Scientist: The surface this binder covers runs along an exposed strand of the target, an RCK C-terminal domain-containing protein, and spreads onto the helices and loops on either side.

The target's sequence: MGRPWEADPDTGFKKRLGKSAQELGATSTGPECPDIWELENGDIAVIGRDLTDSLGKRLPDGVSVSRDERLVVIPRRMLIAAKADIPHV

The starting design, a 92-residue minibinder: MSSDDYVVILFGSEDDPAARYAAAKAAAEVAPDAGSVLYVRPGGEVDLYDIDSDNRDVTLVAEETLSEDDADNPAVVLRTMADLLEDALESS

Co-folded model of the target and the binder:
Amino acid sequence: MGRPWEADPDTGFKKRLGKSAQELGATSTGPECPDIWELENGDIAVIGRDLTDSLGKRLPDGVSVSRDERLVVIPRRMLIAAKADIPHV
Amino acid sequence: MSSDDYVVILFGSEDDPAARYAAAKAAAEVAPDAGSVLYVRPGGEVDLYDIDSDNRDVTLVAEETLSEDDADNPAVVLRTMADLLEDALESS
């Protein structure tokens, strides 16, 4: 929750996809740093505001989000900007 | 509505479309600065909901179902999410 990532050059974050929140002018406050990264193993990390607990309070009966499901909010432009750096493999 | 608003990305596994709609609607309610919801399922189904600026109800406006191989490729999933969102903005 505090810092959204910790880099490990050998096994961790490989590169940012798109632009930082600061480059997009999308961060409105403080130390929150939404971001999108390719990881060394080829996976993608999406880092943003985690509202999963708030979501649980509003779900109607019979609808659930499991502990392994997350709700993440990022700037719209950040997702669109990431396309330029997505590998075409 | 502003093109600079936020998108809510819900990584979930509901198989029932009515349950996914209910989750997307709740996501829109907890993220008042968002204009869209992307519901991403592990099997590669990506649903895009538009959030009505007046009443904040959600409407499914696009969806894509990826092949098994594409669904296992996080870069393809991310591109699909971005494509749906960008296309929806151009259509509105």

Colleague: The binder's first strand pairs with that target strand, flanked by the binder's first and third helices. All structures and binding effects here are computed, not measured. Each round makes replacements in the reference, the best design so far.

Scientist: Binder Pro74, in the third helix, rests against target Asp43 and Ile44. With P74A, would you expect a stronger or weaker binder?

Colleague: Weaker, by prediction. No reliable complex emerges, so I can only suggest that the rigid ring helps seat the start of that helix.

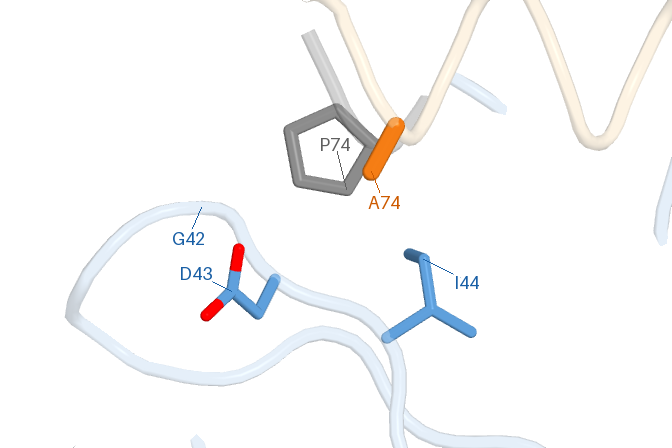
P74A with target Gly42, Asp43 and Ile44, showing the old side chain in gray, the new in orange and the target's residues in blue. These views use one predicted model apiece and draw its polar contacts as dashes; the text goes by what most predictions agree on, which may be fewer bonds.

Scientist: Binder Glu29 forms a salt bridge with target Arg58, binder Val30 touches target Leu51, Ser54 and Arg58, and binder Arg79 hydrogen-bonds to target Lys83, Ile86 and His88. Would E29A, V30A and R79T together help or hurt?

Colleague: They are predicted to hurt, leaving the binder's placement uncertain. All three shorten contacting side chains, but none can be blamed individually.

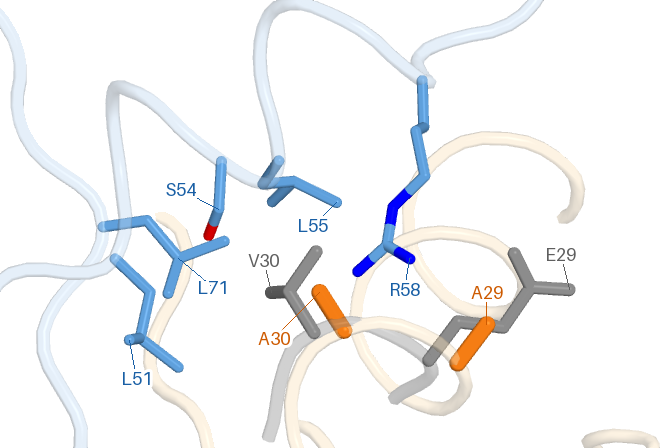
V30A and E29A with target Leu51, Ser54 and Arg58.

Scientist: Binder Ala26, in the first helix, lies against target Arg58. What impact does A26E have?

Colleague: Computed binding strength decreases, and there is no dependable arrangement to inspect. Glutamate might have paired with the arginine, but nearby target Leu55 and Leu59 may make poor company for a charge.

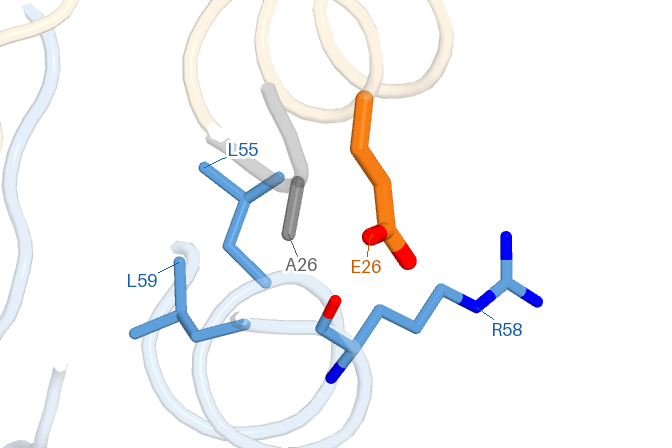
A26E with target Leu55, Arg58 and Leu59.

Scientist: Binder Ala27 touches target Leu71, binder Asn73 grazes target Val89 from a loop, and binder Arg79 holds the target's tail. What is the net effect of A27L, N73D and R79T?

Colleague: A predicted net loss, with no trustworthy structure to explain it. R79T is now in two losing combinations, though neither isolates it.

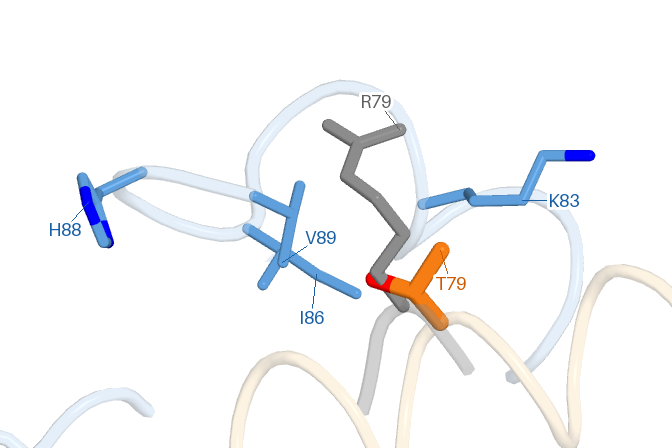
R79T with target Lys83, Ile86 and His88.

Scientist: On the binder's first strand, Leu10 contacts target Leu55 and Leu71, and Phe11 pairs backbones with target Arg70. How would binding shift with L10I and F11K, plus V30I beside target Leu51?

Colleague: It would likely weaken, the predictions say. They settle on no clear complex, so the cause stays open, and the starting design remains the reference.

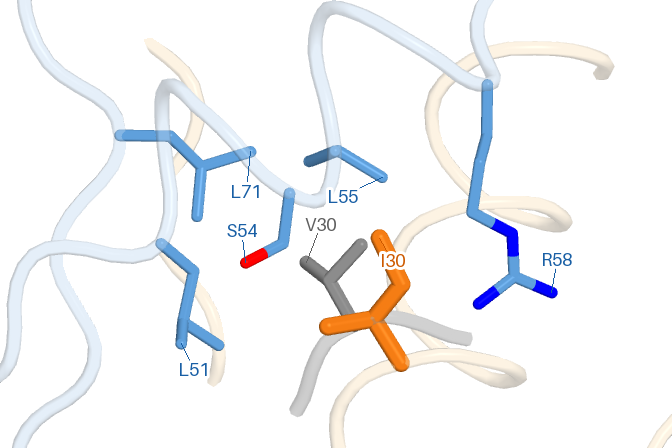
V30I with target Leu51, Ser54 and Arg58.

Scientist: Binder Ala23, in the first helix, only just reaches target Leu55, Leu59 and Val63. Does A23K make a stronger or weaker binder?

Colleague: Far stronger, as modelled, and it becomes the reference. The lysine lies along target Leu59 and Val63, hydrogen-bonds to the backbone of target Ser64 and forms a salt bridge with target Glu69. It probably suits the site because its carbon chain covers a nonpolar patch while its charged tip reaches polar partners beyond.

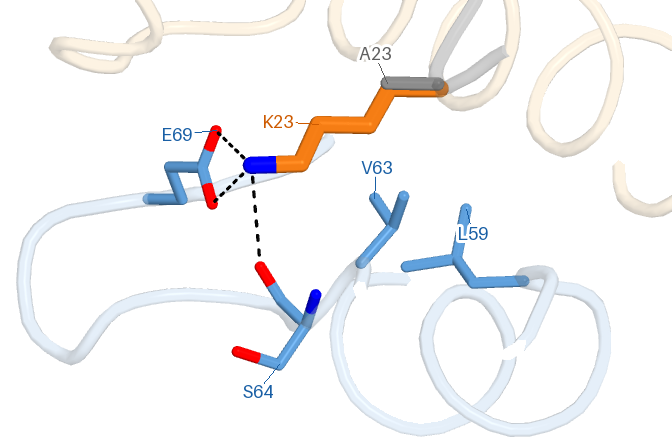
A23K with target Leu59, Val63, Ser64 and Glu69.

Scientist: Take that lysine, binder Ala26 against target Arg58, and binder Glu86, which touches target Ile80 and pairs with target Lys83. Would K23Q, A26L and E86Q help or hurt?

Colleague: They are predicted to hurt badly. Binder Gln23 keeps only the bond to target Ser64, and binder Gln86 trades its salt bridge for a hydrogen bond. Binder Leu26 gains target Leu55 and Leu59. The lost charge pairs are plausible causes, although the replacements cannot be separated.

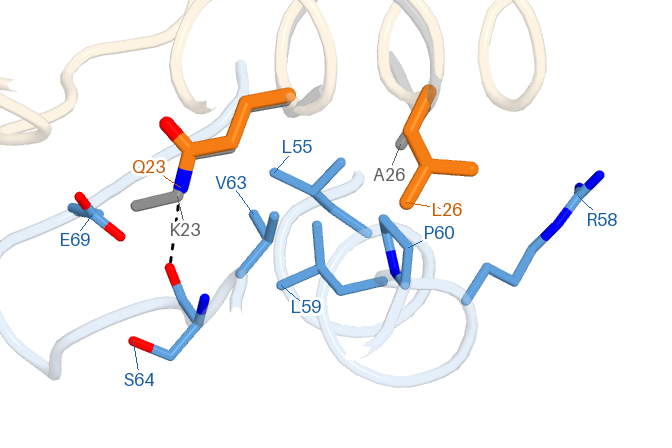
K23Q and A26L with target Arg58, Leu59, Ser64 and Glu69.

Scientist: Binder Asp4 bonds through its backbone to target Arg76, binder Tyr6 covers target Val73, Ile74 and Pro75, and binder Ala75 skims target Ile44 and Ile86. What is the net effect of D4G, Y6E and A75F?

Colleague: A computed net gain, so all three enter the reference. Binder Gly4 keeps the backbone bond, and binder Glu6 takes over a salt bridge to target Arg49 from binder Asp33. Binder Phe75 spreads across target Leu17, Glu38, Ile44, Ile86 and Pro87. This round alone cannot assign the credit.

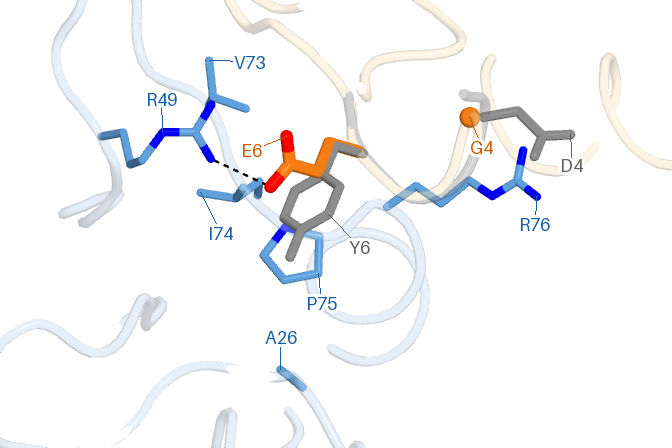
Y6E and D4G with target Arg49, Val73 and Arg76.

Scientist: Binder Leu78, in the third helix, sits among target Ile44, Leu79 and Ile86. How would binding shift with L78I?

Colleague: Hardly at all in the prediction, so leucine stays. Isoleucine loses target Leu79 but keeps the other partners, which apparently suffices.

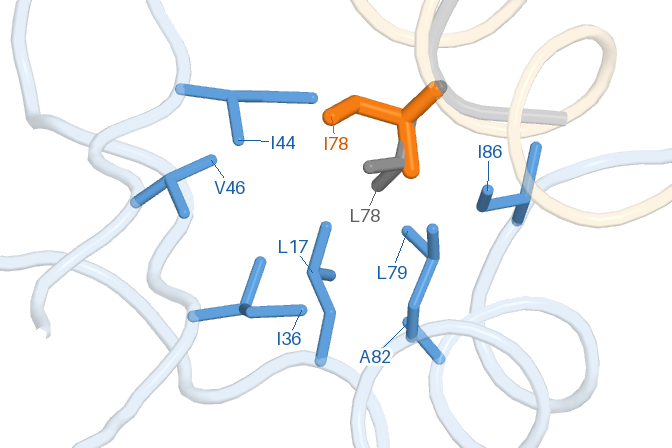
L78I with target Ile44, Leu79 and Ile86.

Scientist: Binder Leu10 now leans on target Leu71. Is the L10R variant stronger or weaker?

Colleague: Much weaker, by computation, despite a new salt bridge to target Glu69. The binder's first helix loses contacts with target Leu59, Pro60 and Val63. Perhaps the long, charged side chain disturbs that nonpolar packing and competes with binder Lys23 for the glutamate.

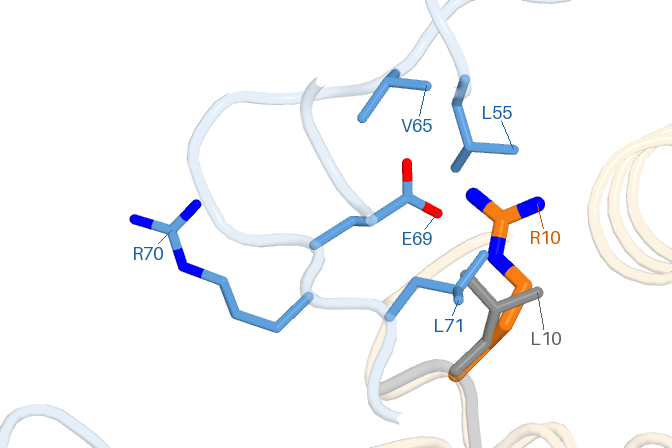
L10R with target Glu69 and Leu71.

Scientist: Binder Phe75 covers that broad patch around target Ile44 and Ile86. Would going back with F75A help or hurt?

Colleague: Neither, really, in the prediction, and the reference keeps phenylalanine. Alanine scarcely reaches the patch, so the ring seems dispensable. The earlier gain more likely comes from D4G, Y6E or both.

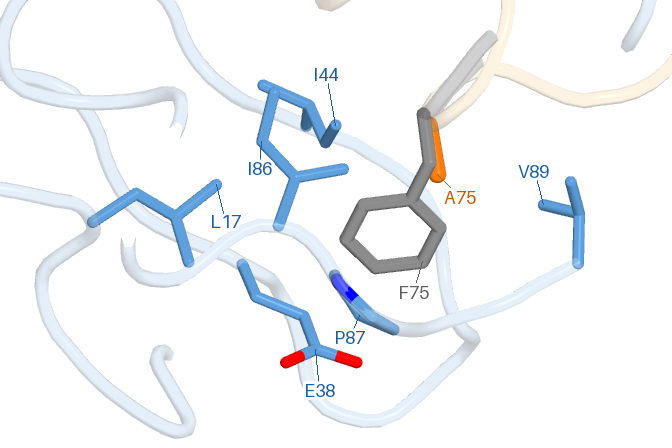
F75A with target Ile44, Ile86 and Pro87.

Scientist: Binder Gly4 bonds to target Arg76, binder Leu10 touches target Leu71, and binder Val40, on the second strand, meets target Trp5. What impact do G4Y, L10I and V40Y have?

Colleague: Predicted binding strength decreases. The first two positions keep their contacts, but binder Tyr40 finds no stable partner, and binder Phe11 and Pro42 also lose target Trp5. Releasing that tryptophan may matter, though no replacement is isolated.

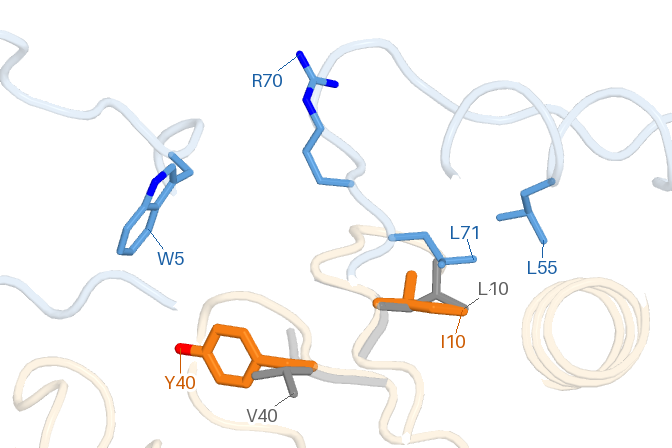
L10I and V40Y with target Trp5 and Leu71.

Scientist: Binder Glu68, in the second helix, has no lasting contact with the target. What is the net effect of E68D?

Colleague: Essentially none is predicted, and it is not kept. Aspartate preserves the charge and likewise stays out of the interface.

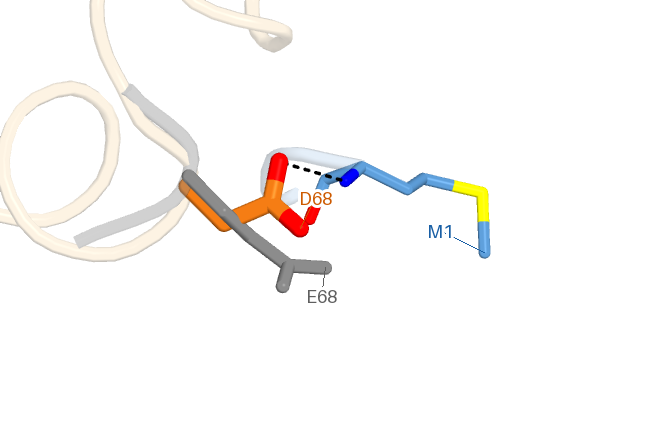
E68D with target Met1.

Scientist: Binder Phe11 rests on target Trp5 while pairing backbones with target Arg70. How would binding shift with F11D?

Colleague: It is not expected to shift, so phenylalanine stays. Aspartate keeps the backbone bond, hydrogen-bonds to target Trp5 and pairs with target Arg3, but sits near the target's negative Glu6. Those gains and costs may cancel.

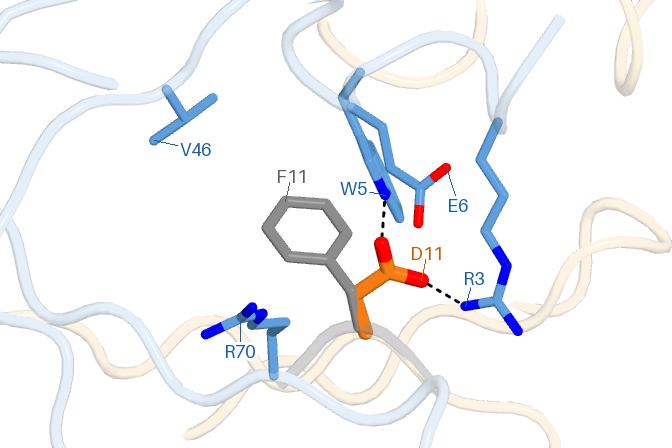
F11D with target Arg3, Trp5, Glu6 and Arg70.

Scientist: Binder Ile9 pairs backbones with target Val72 and touches target Ile74, binder Leu10 meets target Leu71, and binder Phe75 covers the patch at target Ile44. Would I9V, L10P and F75W give a stronger or weaker binder?

Colleague: A far weaker one, as predicted, with no convincing bound arrangement. I suspect proline, which lacks a backbone amide hydrogen and fits strands poorly, but the other replacements may contribute.

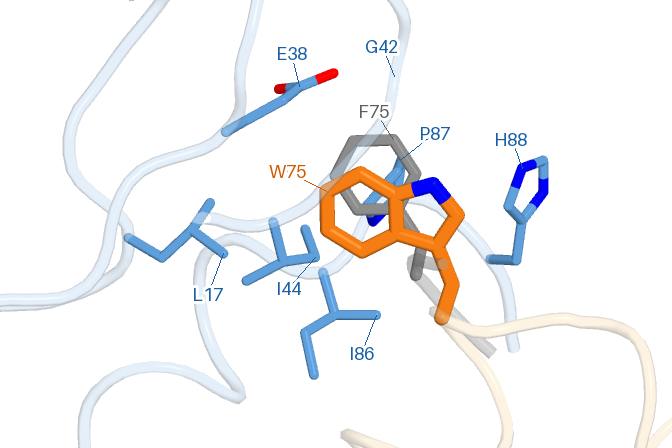
F75W with target Leu17, Ile44 and Ile86.

Scientist: Binder Glu29, in the first helix, lies against target Arg58 in a salt bridge. Would E29Y help or hurt?

Colleague: Neither, by prediction, and glutamate stays. Tyrosine still lies against the arginine, so the charge pair appears replaceable, at least by a ring.

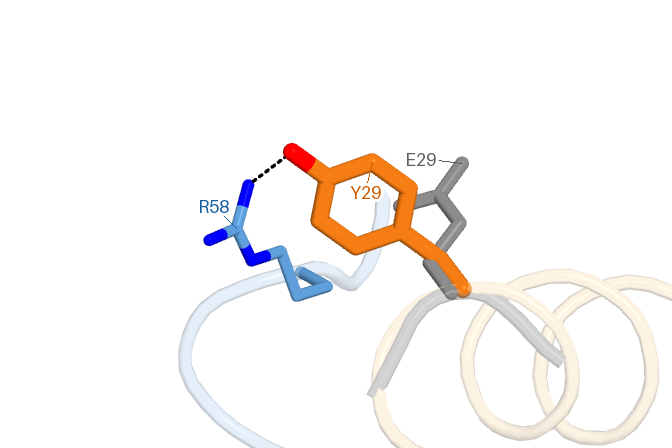
E29Y with target Arg58.

Scientist: Binder Val7, on the first strand, pairs backbones with target Ile74 and nestles against it and target Arg76. What impact does V7K have?

Colleague: Computed binding strength falls sharply, and the binder has no well-defined position. A likely reason is that lysine brings a positive charge into a largely nonpolar spot beside an arginine.

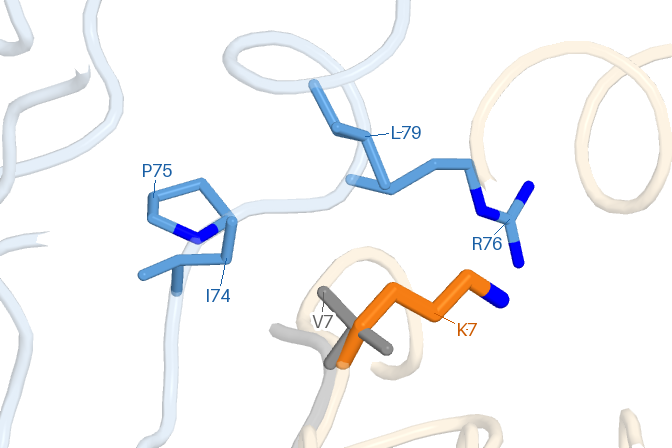
V7K with target Ile74, Arg76 and Leu79.

Scientist: Binder Ile9 also presses on target Ile74. What is the net effect of I9W?

Colleague: A net loss in modelled binding. Tryptophan keeps the backbone bond to target Val72 but exchanges target Ile74 for Val46, while binder Phe11, Val40 and Pro42 all lose target Trp5. Its bulk probably disrupts the neighboring fit.

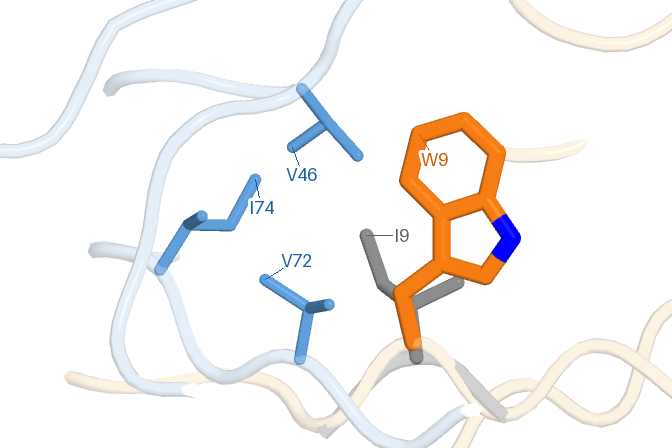
I9W with target Val46, Val72 and Ile74.

Scientist: Return to binder Val7, against target Ile74 and Arg76. How would binding shift with V7L?

Colleague: It is predicted to strengthen, and the replacement joins the reference. Leucine keeps valine's contacts and reaches target Leu79, which binder Leu85 now touches too. Set beside V7K, this suggests that extra length pays here when it is nonpolar.

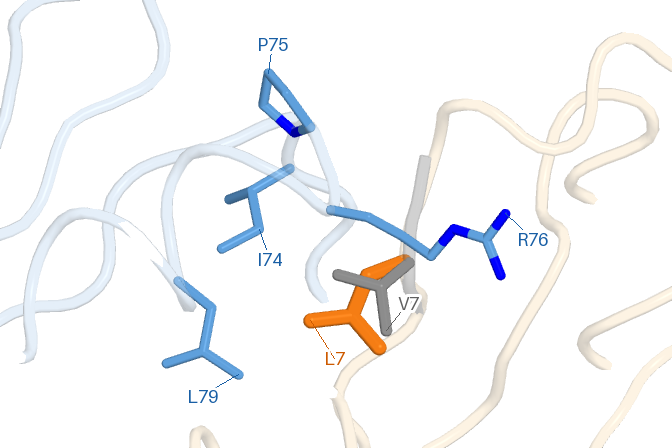
V7L with target Ile74, Arg76 and Leu79.

Scientist: Which design comes out best overall?

Colleague: The one carrying D4G, Y6E, V7L, A23K and A75F. It is predicted to bind far better than the start, with a confidently modelled interface.

Its sequence: MSSGDELVILFGSEDDPAARYAKAKAAAEVAPDAGSVLYVRPGGEVDLYDIDSDNRDVTLVAEETLSEDDADNPFVVLRTMADLLEDALESS

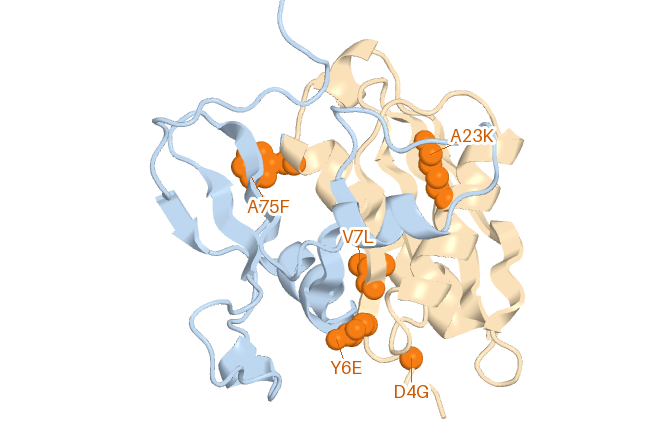
The whole final complex, with the target pale blue, the binder pale orange and side chains that differ from the start as orange spheres.

Scientist: So what does this target want from a binder?

Colleague: The predictions favor a strand paired with the target's backbone from Arg70 to Arg76, with medium-sized nonpolar side chains at binder positions 7, 9 and 10. The clearest individual gains are binder Lys23, crossing target Leu59 and Val63 to reach target Glu69, and binder Leu7, reaching target Leu79. Binder Gly4 and Glu6, the latter facing target Arg49, are supported only jointly.

They also favor keeping binder Pro74 and Ala26, and perhaps the packing around target Trp5. Binder positions 11, 29, 68, 75 and 78 each tolerate the single replacement tried. What they disfavor is positive charge at binder position 7 or 10, glutamate at 26, tryptophan at 9 and probably proline within the pairing strand. A new salt bridge seems a poor bargain when it costs existing nonpolar packing.